# Shaping a minibinder against a UspA domain protein

A tryptophan in a loop of the target, a UspA domain protein, meets both a strand and a helix of a 63-residue minibinder. All structures here, and all verdicts on whether a swap helps, harms or leaves binding alone, are computed rather than measured.

Target: MQNILVGYDGSPSARHAVTFAVDLARRFDARLHVLVVARAPDWGAIELERREMVDYELRHANEVLDEVKARLASSNEYPAFDLVIGQPAKEIVLYAEQHDIDHLVVGHRGHTPFDRWLIGSVARQVLAYAPCAVTIVRDPSTMKKRQAKSGQHAADERPLV

Starting binder: YDEDDFLYVVRFSRKSKNRVNFVVFLLDKNIKVLKSKEVDNVPLEEIDEKADEAFEKLLEELQ

In silico complex, binder last:
């Protein structure tokens, strides 16, 4: 294991994924890569609206990137940080191919709370197309909600925000 | 143990175009593996259900 990639969107799951990836890189003396993806708009939008949406997504992605850089600033790992525009799963897979990533780490899902184990759309797409092993890290808070309710009577319960 | 003290991790490896093998892990706060379970030859459309079943089994074994 020489090159580890973690996809990061600022979600609780992604924060745990970064923590896991930093520890993994340290244990294997591997290069850590951190990728933030600014979502590209739907092709159905008119040109002006698409440009404004891209500008918004870039500002948000830069804030996310700045946050994770600050969190890892005291780390001795010295990660490679990058920001790209596109569809998250597609860009993560492309980056993995281009940088000889031999291990991918992603959060189990973004900000959607569910009371059962459900892999989010980004993580599922990454798993389907990744050129290497994929590790999915779950946010403990989604398990806390399920465990606090004793699970046995949760058959008709909906995920909470 | 408080169940809130665990990190829940799944590592996937592709078996074929539409099937995976995976390992579920329960980790402590120091990223130490407490329990793990291998699940083989799972269709992509069943991974959520099979991972959920595996984690439930690991949590029962801790009790």

That tryptophan is Trp117. Beside it, the binder's first strand pairs with the target strand running from Val134 to Arg138. Each design is made from, and compared with, the parent sequence, meaning the best so far. Swaps are always in the binder, and the residues they contact belong to the target.

## The paired strand and the helix

Problem: Binder Asp4, in a loop, rests on Lys144, and helical Ala51 lies against Trp117. What does D4E/A51V do?

Solution: The modelled interface improves, and this design becomes the parent sequence. Glu4 has no steady partner and Val51 only grazes Trp117, though binder Tyr8 gains contact with that ring. With other contacts lost, the gain has no clear explanation.

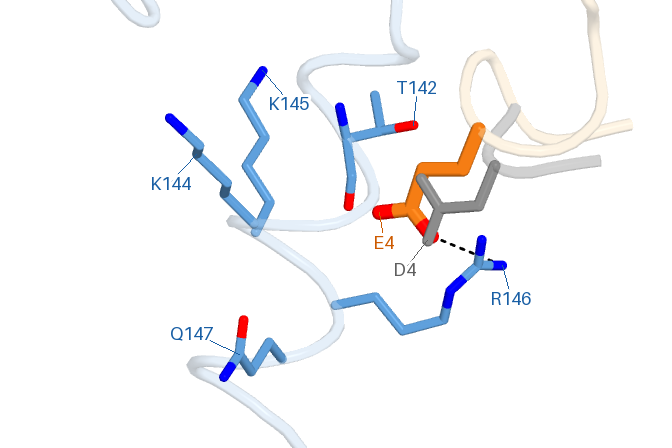
D4E near target Lys144, with the old side chain gray, the new one orange and target residues blue. Dashes in these pictures mark polar contacts in a single prediction; the text goes by what most predictions agree on, which may be fewer bonds.

Problem: Loop Asp5 has no steady contact, while strand Phe12 packs against Ile119, Leu127 and Ile136. How does D5E/F12S fare?

Solution: It is predicted to bind worse. Glu5 remains free, and Ser12 loses the packing and a backbone hydrogen bond with Val134. Serine is probably too small and polar for this hydrophobic patch, though neither swap is tested alone.

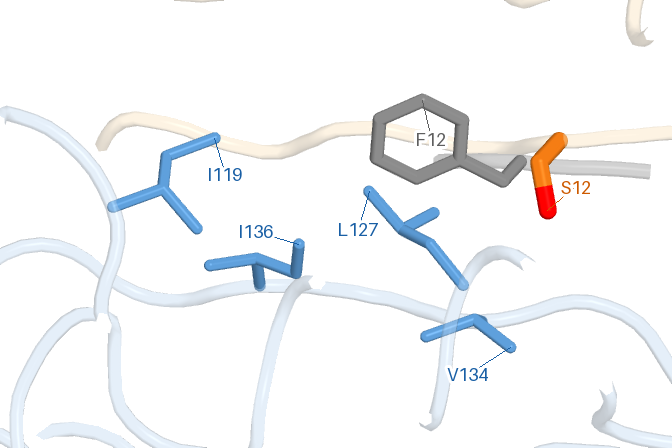
F12S with target Ile119, Leu127, Val134 and Ile136.

Problem: Strand Val10 pairs its backbone with Ile136. What follows from V10N?

Solution: The calculation disfavors it. Asn10 keeps the pairing and adds a hydrogen bond to Arg138, but binder Phe12 loses Ile119. Asparagine's weaker preference for strands may outweigh the new bond.

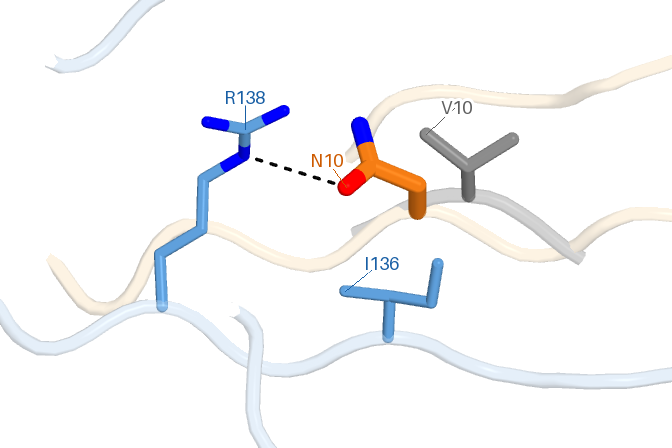
V10N with target Ile136 and Arg138.

## The helix facing Arg124 and Leu127

Problem: Helical Asp48 touches Leu118, hydrogen-bonds to the Ile119 backbone and forms a salt bridge with Arg124. Does D48E change anything?

Solution: Predicted binding is about the same, and the parent sequence stays. Glu48 keeps these interactions and also packs against Trp117 and Ile119. Either acid seems able to serve here.

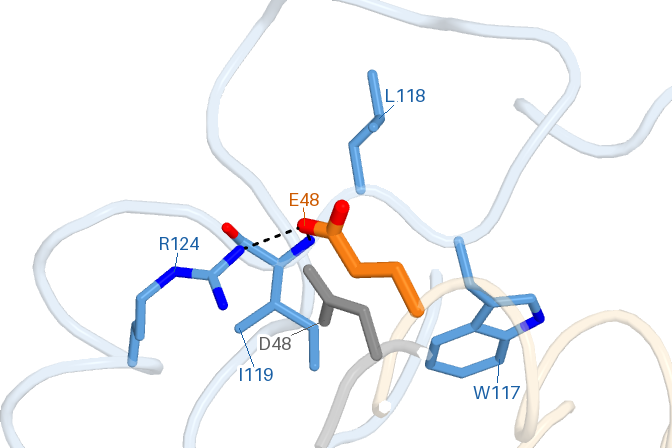
D48E with target Trp117, Leu118, Ile119 and Arg124.

Problem: Helical Leu44 packs against Leu127, and its backbone hydrogen-bonds to Arg124. What about L44Y?

Solution: It scores level with the parent sequence and is not kept. Tyr44 covers Leu127 and Ala128 and bonds to the Leu127 backbone, but the Arg124 bond goes, as does binder Ile47's contact with Ile119. Gains and losses may cancel.

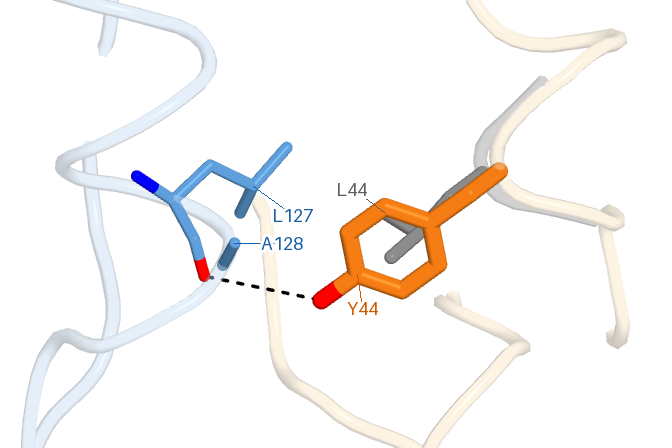
L44Y with target Leu127 and Ala128, the old binder laid onto the new pose.

Problem: With Leu44 still against Leu127 and bonded to Arg124, how does L44F compare?

Solution: It is predicted to improve binding and becomes the parent sequence. The pose shifts and binder Ile47 again loses Ile119, but Phe44 covers Arg124, Leu127 and Ala128 while retaining the backbone bond. A ring without a hydroxyl apparently adds packing without tyrosine's trade-off.

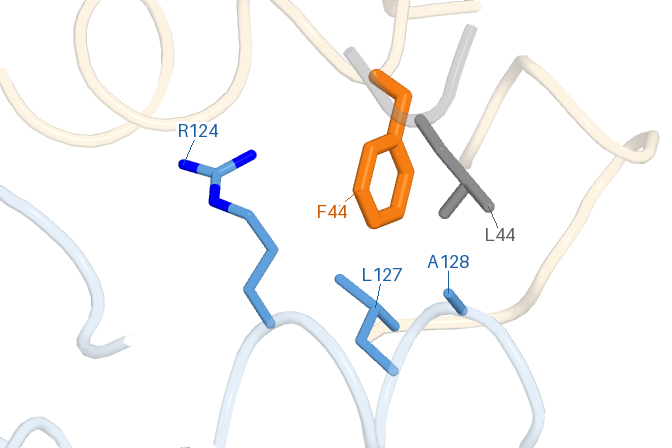
L44F with target Arg124, Leu127 and Ala128.

## Hydrophobic contacts along the interface

Problem: Strand Leu7 nestles against the target's His16, Phe20 and Val137. What happens with its isomer, in L7I?

Solution: The modelled interface deteriorates. Ile7 merely brushes Val137. Branching next to the backbone probably denies it leucine's reach toward the target helix.

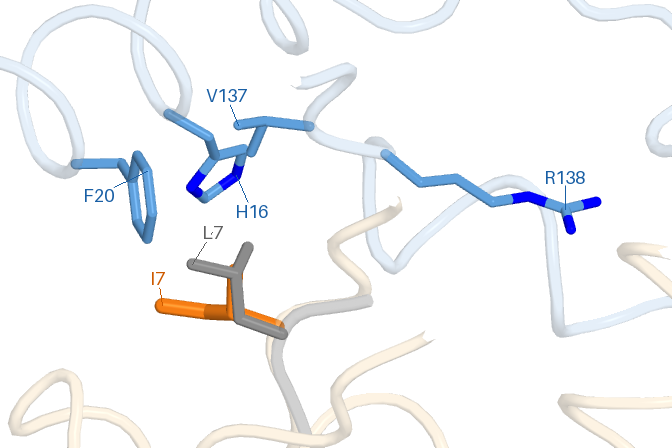
L7I with target His16, Phe20, Val137 and Arg138.

Problem: Binder Phe44 spans Arg124, Leu127 and Ala128. What is the effect of F44I?

Solution: This design scores below the parent sequence. Ile44 keeps only a faint contact with Arg124 and loses the backbone bond, suggesting that shape matters as well as hydrophobicity.

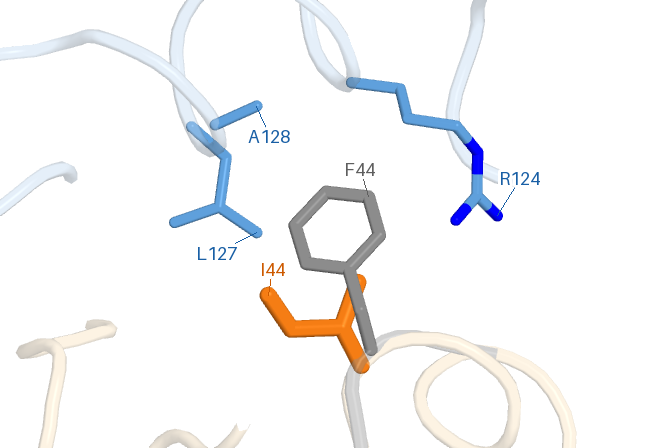
F44I with target Arg124, Leu127 and Ala128.

Problem: Loop Phe6 only skims Pro140. How does F6L fare?

Solution: The calculation finds little difference, so the swap is dropped. Leu6 is just as peripheral, and the ring probably contributes little to the interface.

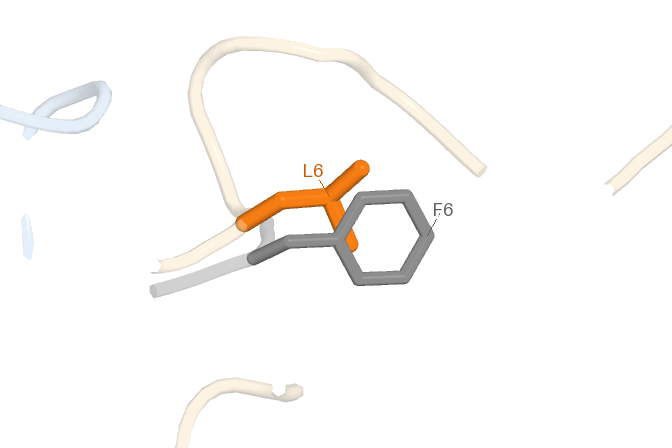
F6L, with no target residue close enough to be drawn.

Problem: Strand Arg11 lies against His103, and helical Phe55 against Trp117. What does R11K/F55L do?

Solution: The pair is predicted to impair binding. Both new residues keep their partners, and some contacts appear elsewhere, so the contacts do not explain the decline. Losing an aromatic neighbor for Trp117 is one possibility.

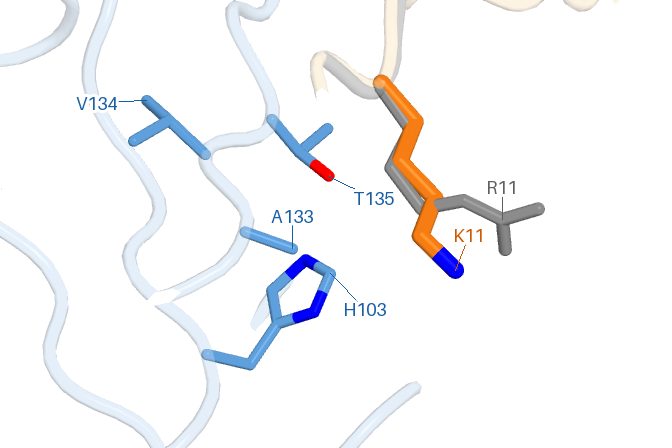
R11K with target His103, Ala133, Val134 and Thr135.

## The first strand, the loops and the helix

Problem: Strand Tyr8 pairs with Arg138 and packs against it and Met143, while Phe12 covers Ile119, Leu127 and Ile136. What comes of Y8R/F12Y?

Solution: Predicted binding worsens. The pose shifts, and although backbone pairing survives, Arg8 loses Met143 and Tyr12 loses Ile119. A positive charge beside Arg138, a hydroxyl in the hydrophobic patch, or both could be responsible.

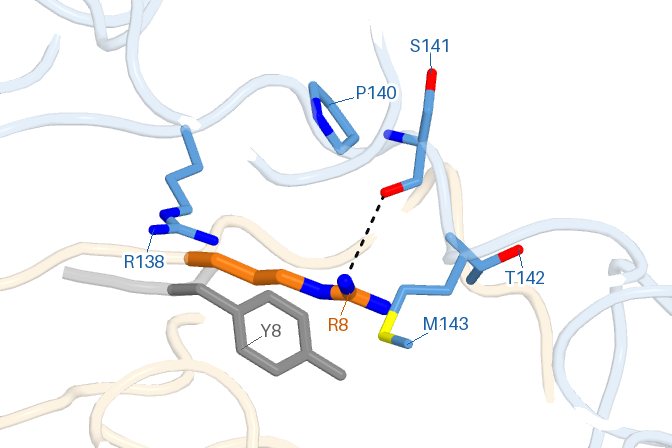
Y8R with target Arg138, Pro140 and Met143.

Problem: Binder Tyr8 lies against Arg138 and Met143, and helical Asp52 packs against and hydrogen-bonds to Trp117. How does Y8N/D52E compare?

Solution: It is disfavored by the calculation. Asn8 keeps the same partners, whereas Glu52 trades Trp117 for a salt bridge with Arg146. That trade may be a poor one, or the smaller Asn8 may pack less well.

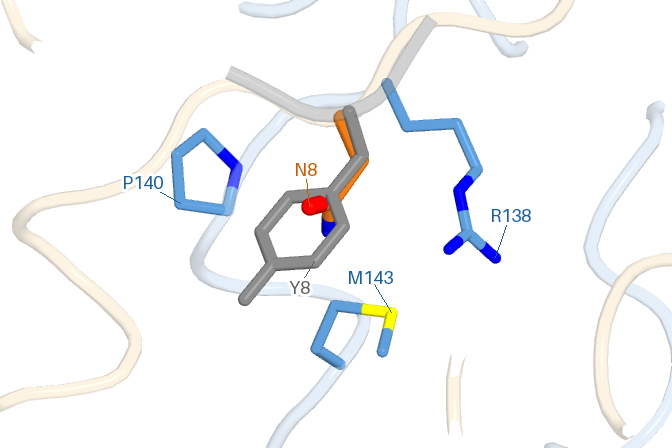
Y8N with target Arg138, Pro140 and Met143.

Problem: In the current parent sequence, Glu4 forms a salt bridge with Lys144, and loop Asn30 grazes the target's Arg27. What about E4S/N30K?

Solution: The modelled interface is about as good as before, and neither swap is kept. Ser4 only brushes Pro140 and Lys145, Lys30 has no steady partner, and binder Glu3 picks up Arg146. The salt bridge seems dispensable.

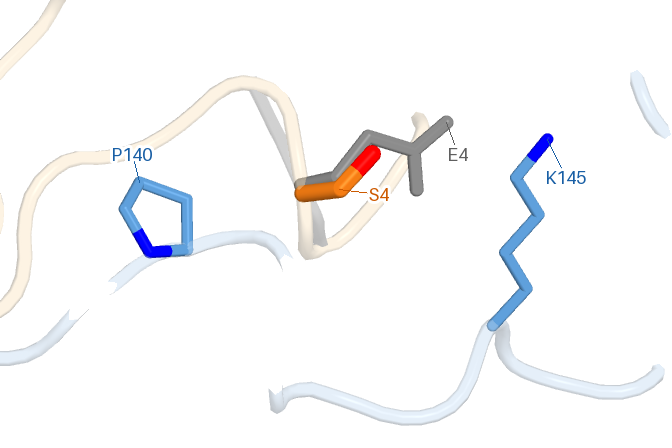
E4S with target Pro140 and Lys145, the old binder laid onto the new pose.

Problem: Loop Glu3 hardly reaches Met143 and Lys144, while Tyr8 packs against Arg138 and Met143. What does E3L/Y8F do?

Solution: Predicted binding holds steady, and the parent sequence stands. Leu3 settles against Met143 and Gln147, and Phe8 reproduces tyrosine's contacts, so the hydroxyl appears unnecessary.

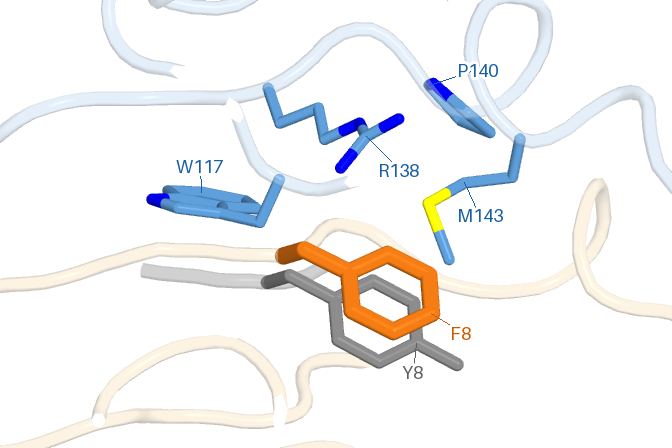
Y8F with target Trp117, Arg138, Pro140 and Met143.

Problem: Binder Asp48 bonds to Arg124 and the Ile119 backbone, while Leu59, in the same helix, has no steady target contact. What follows from D48K/L59G?

Solution: The design is predicted to bind far worse. Lys48 touches Leu118 and Ile119 but loses both polar bonds and puts a positive charge near Arg124. Gly59, also without a partner, may add to the damage by destabilizing the helix.

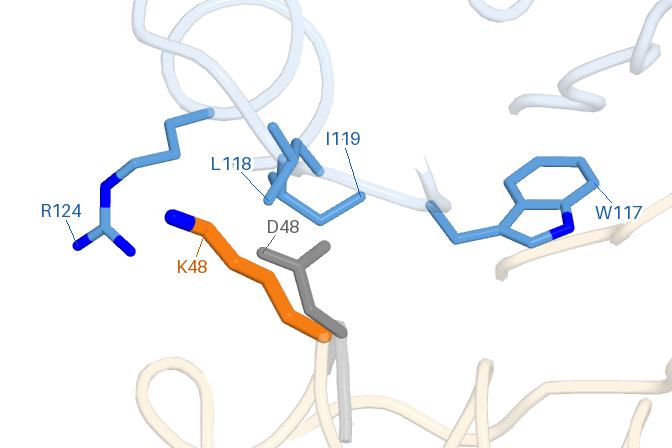
D48K with target Trp117, Leu118, Ile119 and Arg124.

Problem: Binder Glu4 pairs with Lys144, and Leu7 contacts the target's His16, Phe20 and Val137. How does E4I/L7F fare?

Solution: It scores below the parent sequence. Ile4 scarcely meets Lys144, and Phe7 retains only His16. Since an earlier design tolerates losing the salt bridge, a poorly fitting ring is the likelier cause.

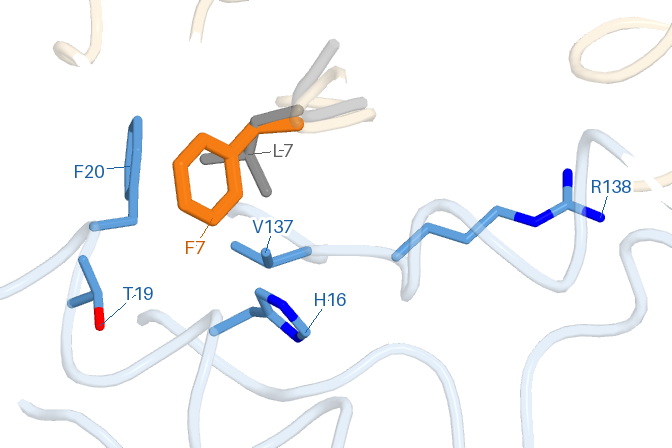
L7F with target His16, Thr19, Phe20, Val137 and Arg138.

Problem: Binder Leu7 sits against the target's His16, Phe20 and Val137, and Arg11 against His103. What does L7I/R11K give?

Solution: The modelled interface deteriorates and the pose shifts. Ile7 again only brushes Val137, while Lys11 keeps His103. L7I is disfavored by itself, so R11K need not be at fault.

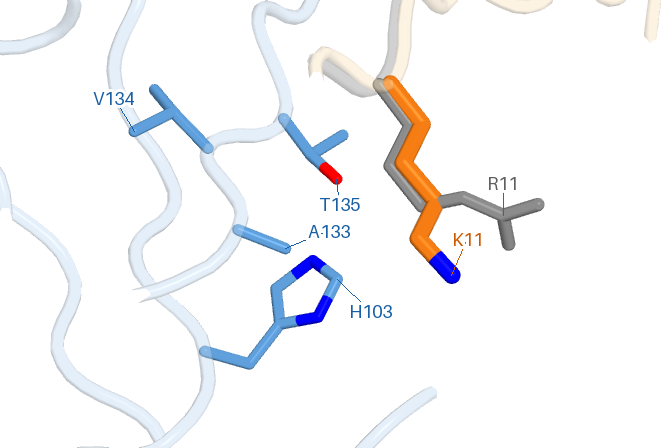
R11K with target His103, Ala133, Val134 and Thr135.

Problem: Loop Glu3 skims Met143 and Lys144, and Val20, in the binder's second strand, has no steady contact. What is the effect of E3P/V20F?

Solution: This design is predicted to bind far better and becomes the parent sequence. Pro3 packs against Met143 and Gln147, binder Phe20 reaches Leu127, and binder Arg14 gains a hydrogen bond to the Leu127 backbone. Leu3 made the same contacts as Pro3 without an overall gain, which hints at the new ring or proline's rigidity, but neither swap is isolated.

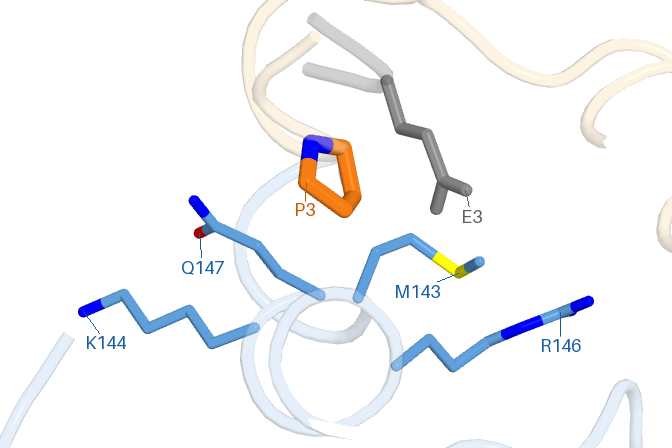
E3P with target Met143, Lys144, Arg146 and Gln147.

## The whole interface

The best design carries E3P/D4E/V20F/L44F/A51V. It scores far above the starting binder, and its interface is predicted with confidence.

Final binder: YDPEDFLYVVRFSRKSKNRFNFVVFLLDKNIKVLKSKEVDNVPFEEIDEKVDEAFEKLLEELQ

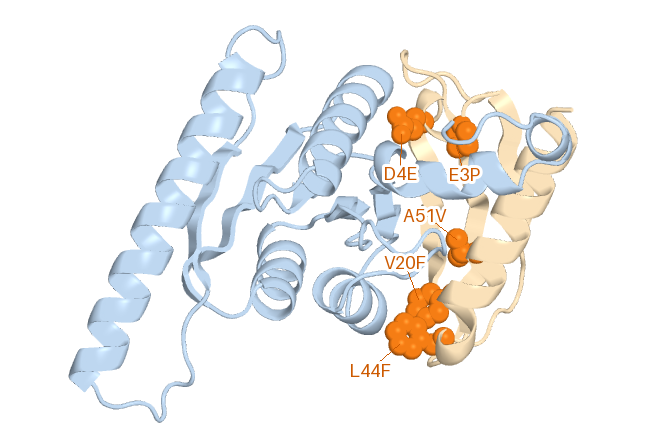
The final complex, with the target pale blue, the binder pale orange and side chains that differ from the start as orange spheres.

The predictions favor a binder whose positions 8, 10 and 12 pair with the target's Arg138, Ile136 and Val134, with a ring at 8 and valine at 10. Around the target's Leu127, they favor phenylalanines at binder positions 12, 20 and 44, with the clearest evidence at 44. Leucine suits position 7, and either acid at 48 can engage Arg124 and the Ile119 backbone. Binder Val51, Asp52 and Phe55 surround Trp117, and Pro3 meets Met143, although their individual contributions remain uncertain.

The calculation argues against isoleucine at 7 or 44 and asparagine at 10. Paired swaps also caution against phenylalanine at 7, arginine or asparagine at 8, serine or tyrosine at 12 and, most strongly, lysine at 48 combined with glycine in the helix.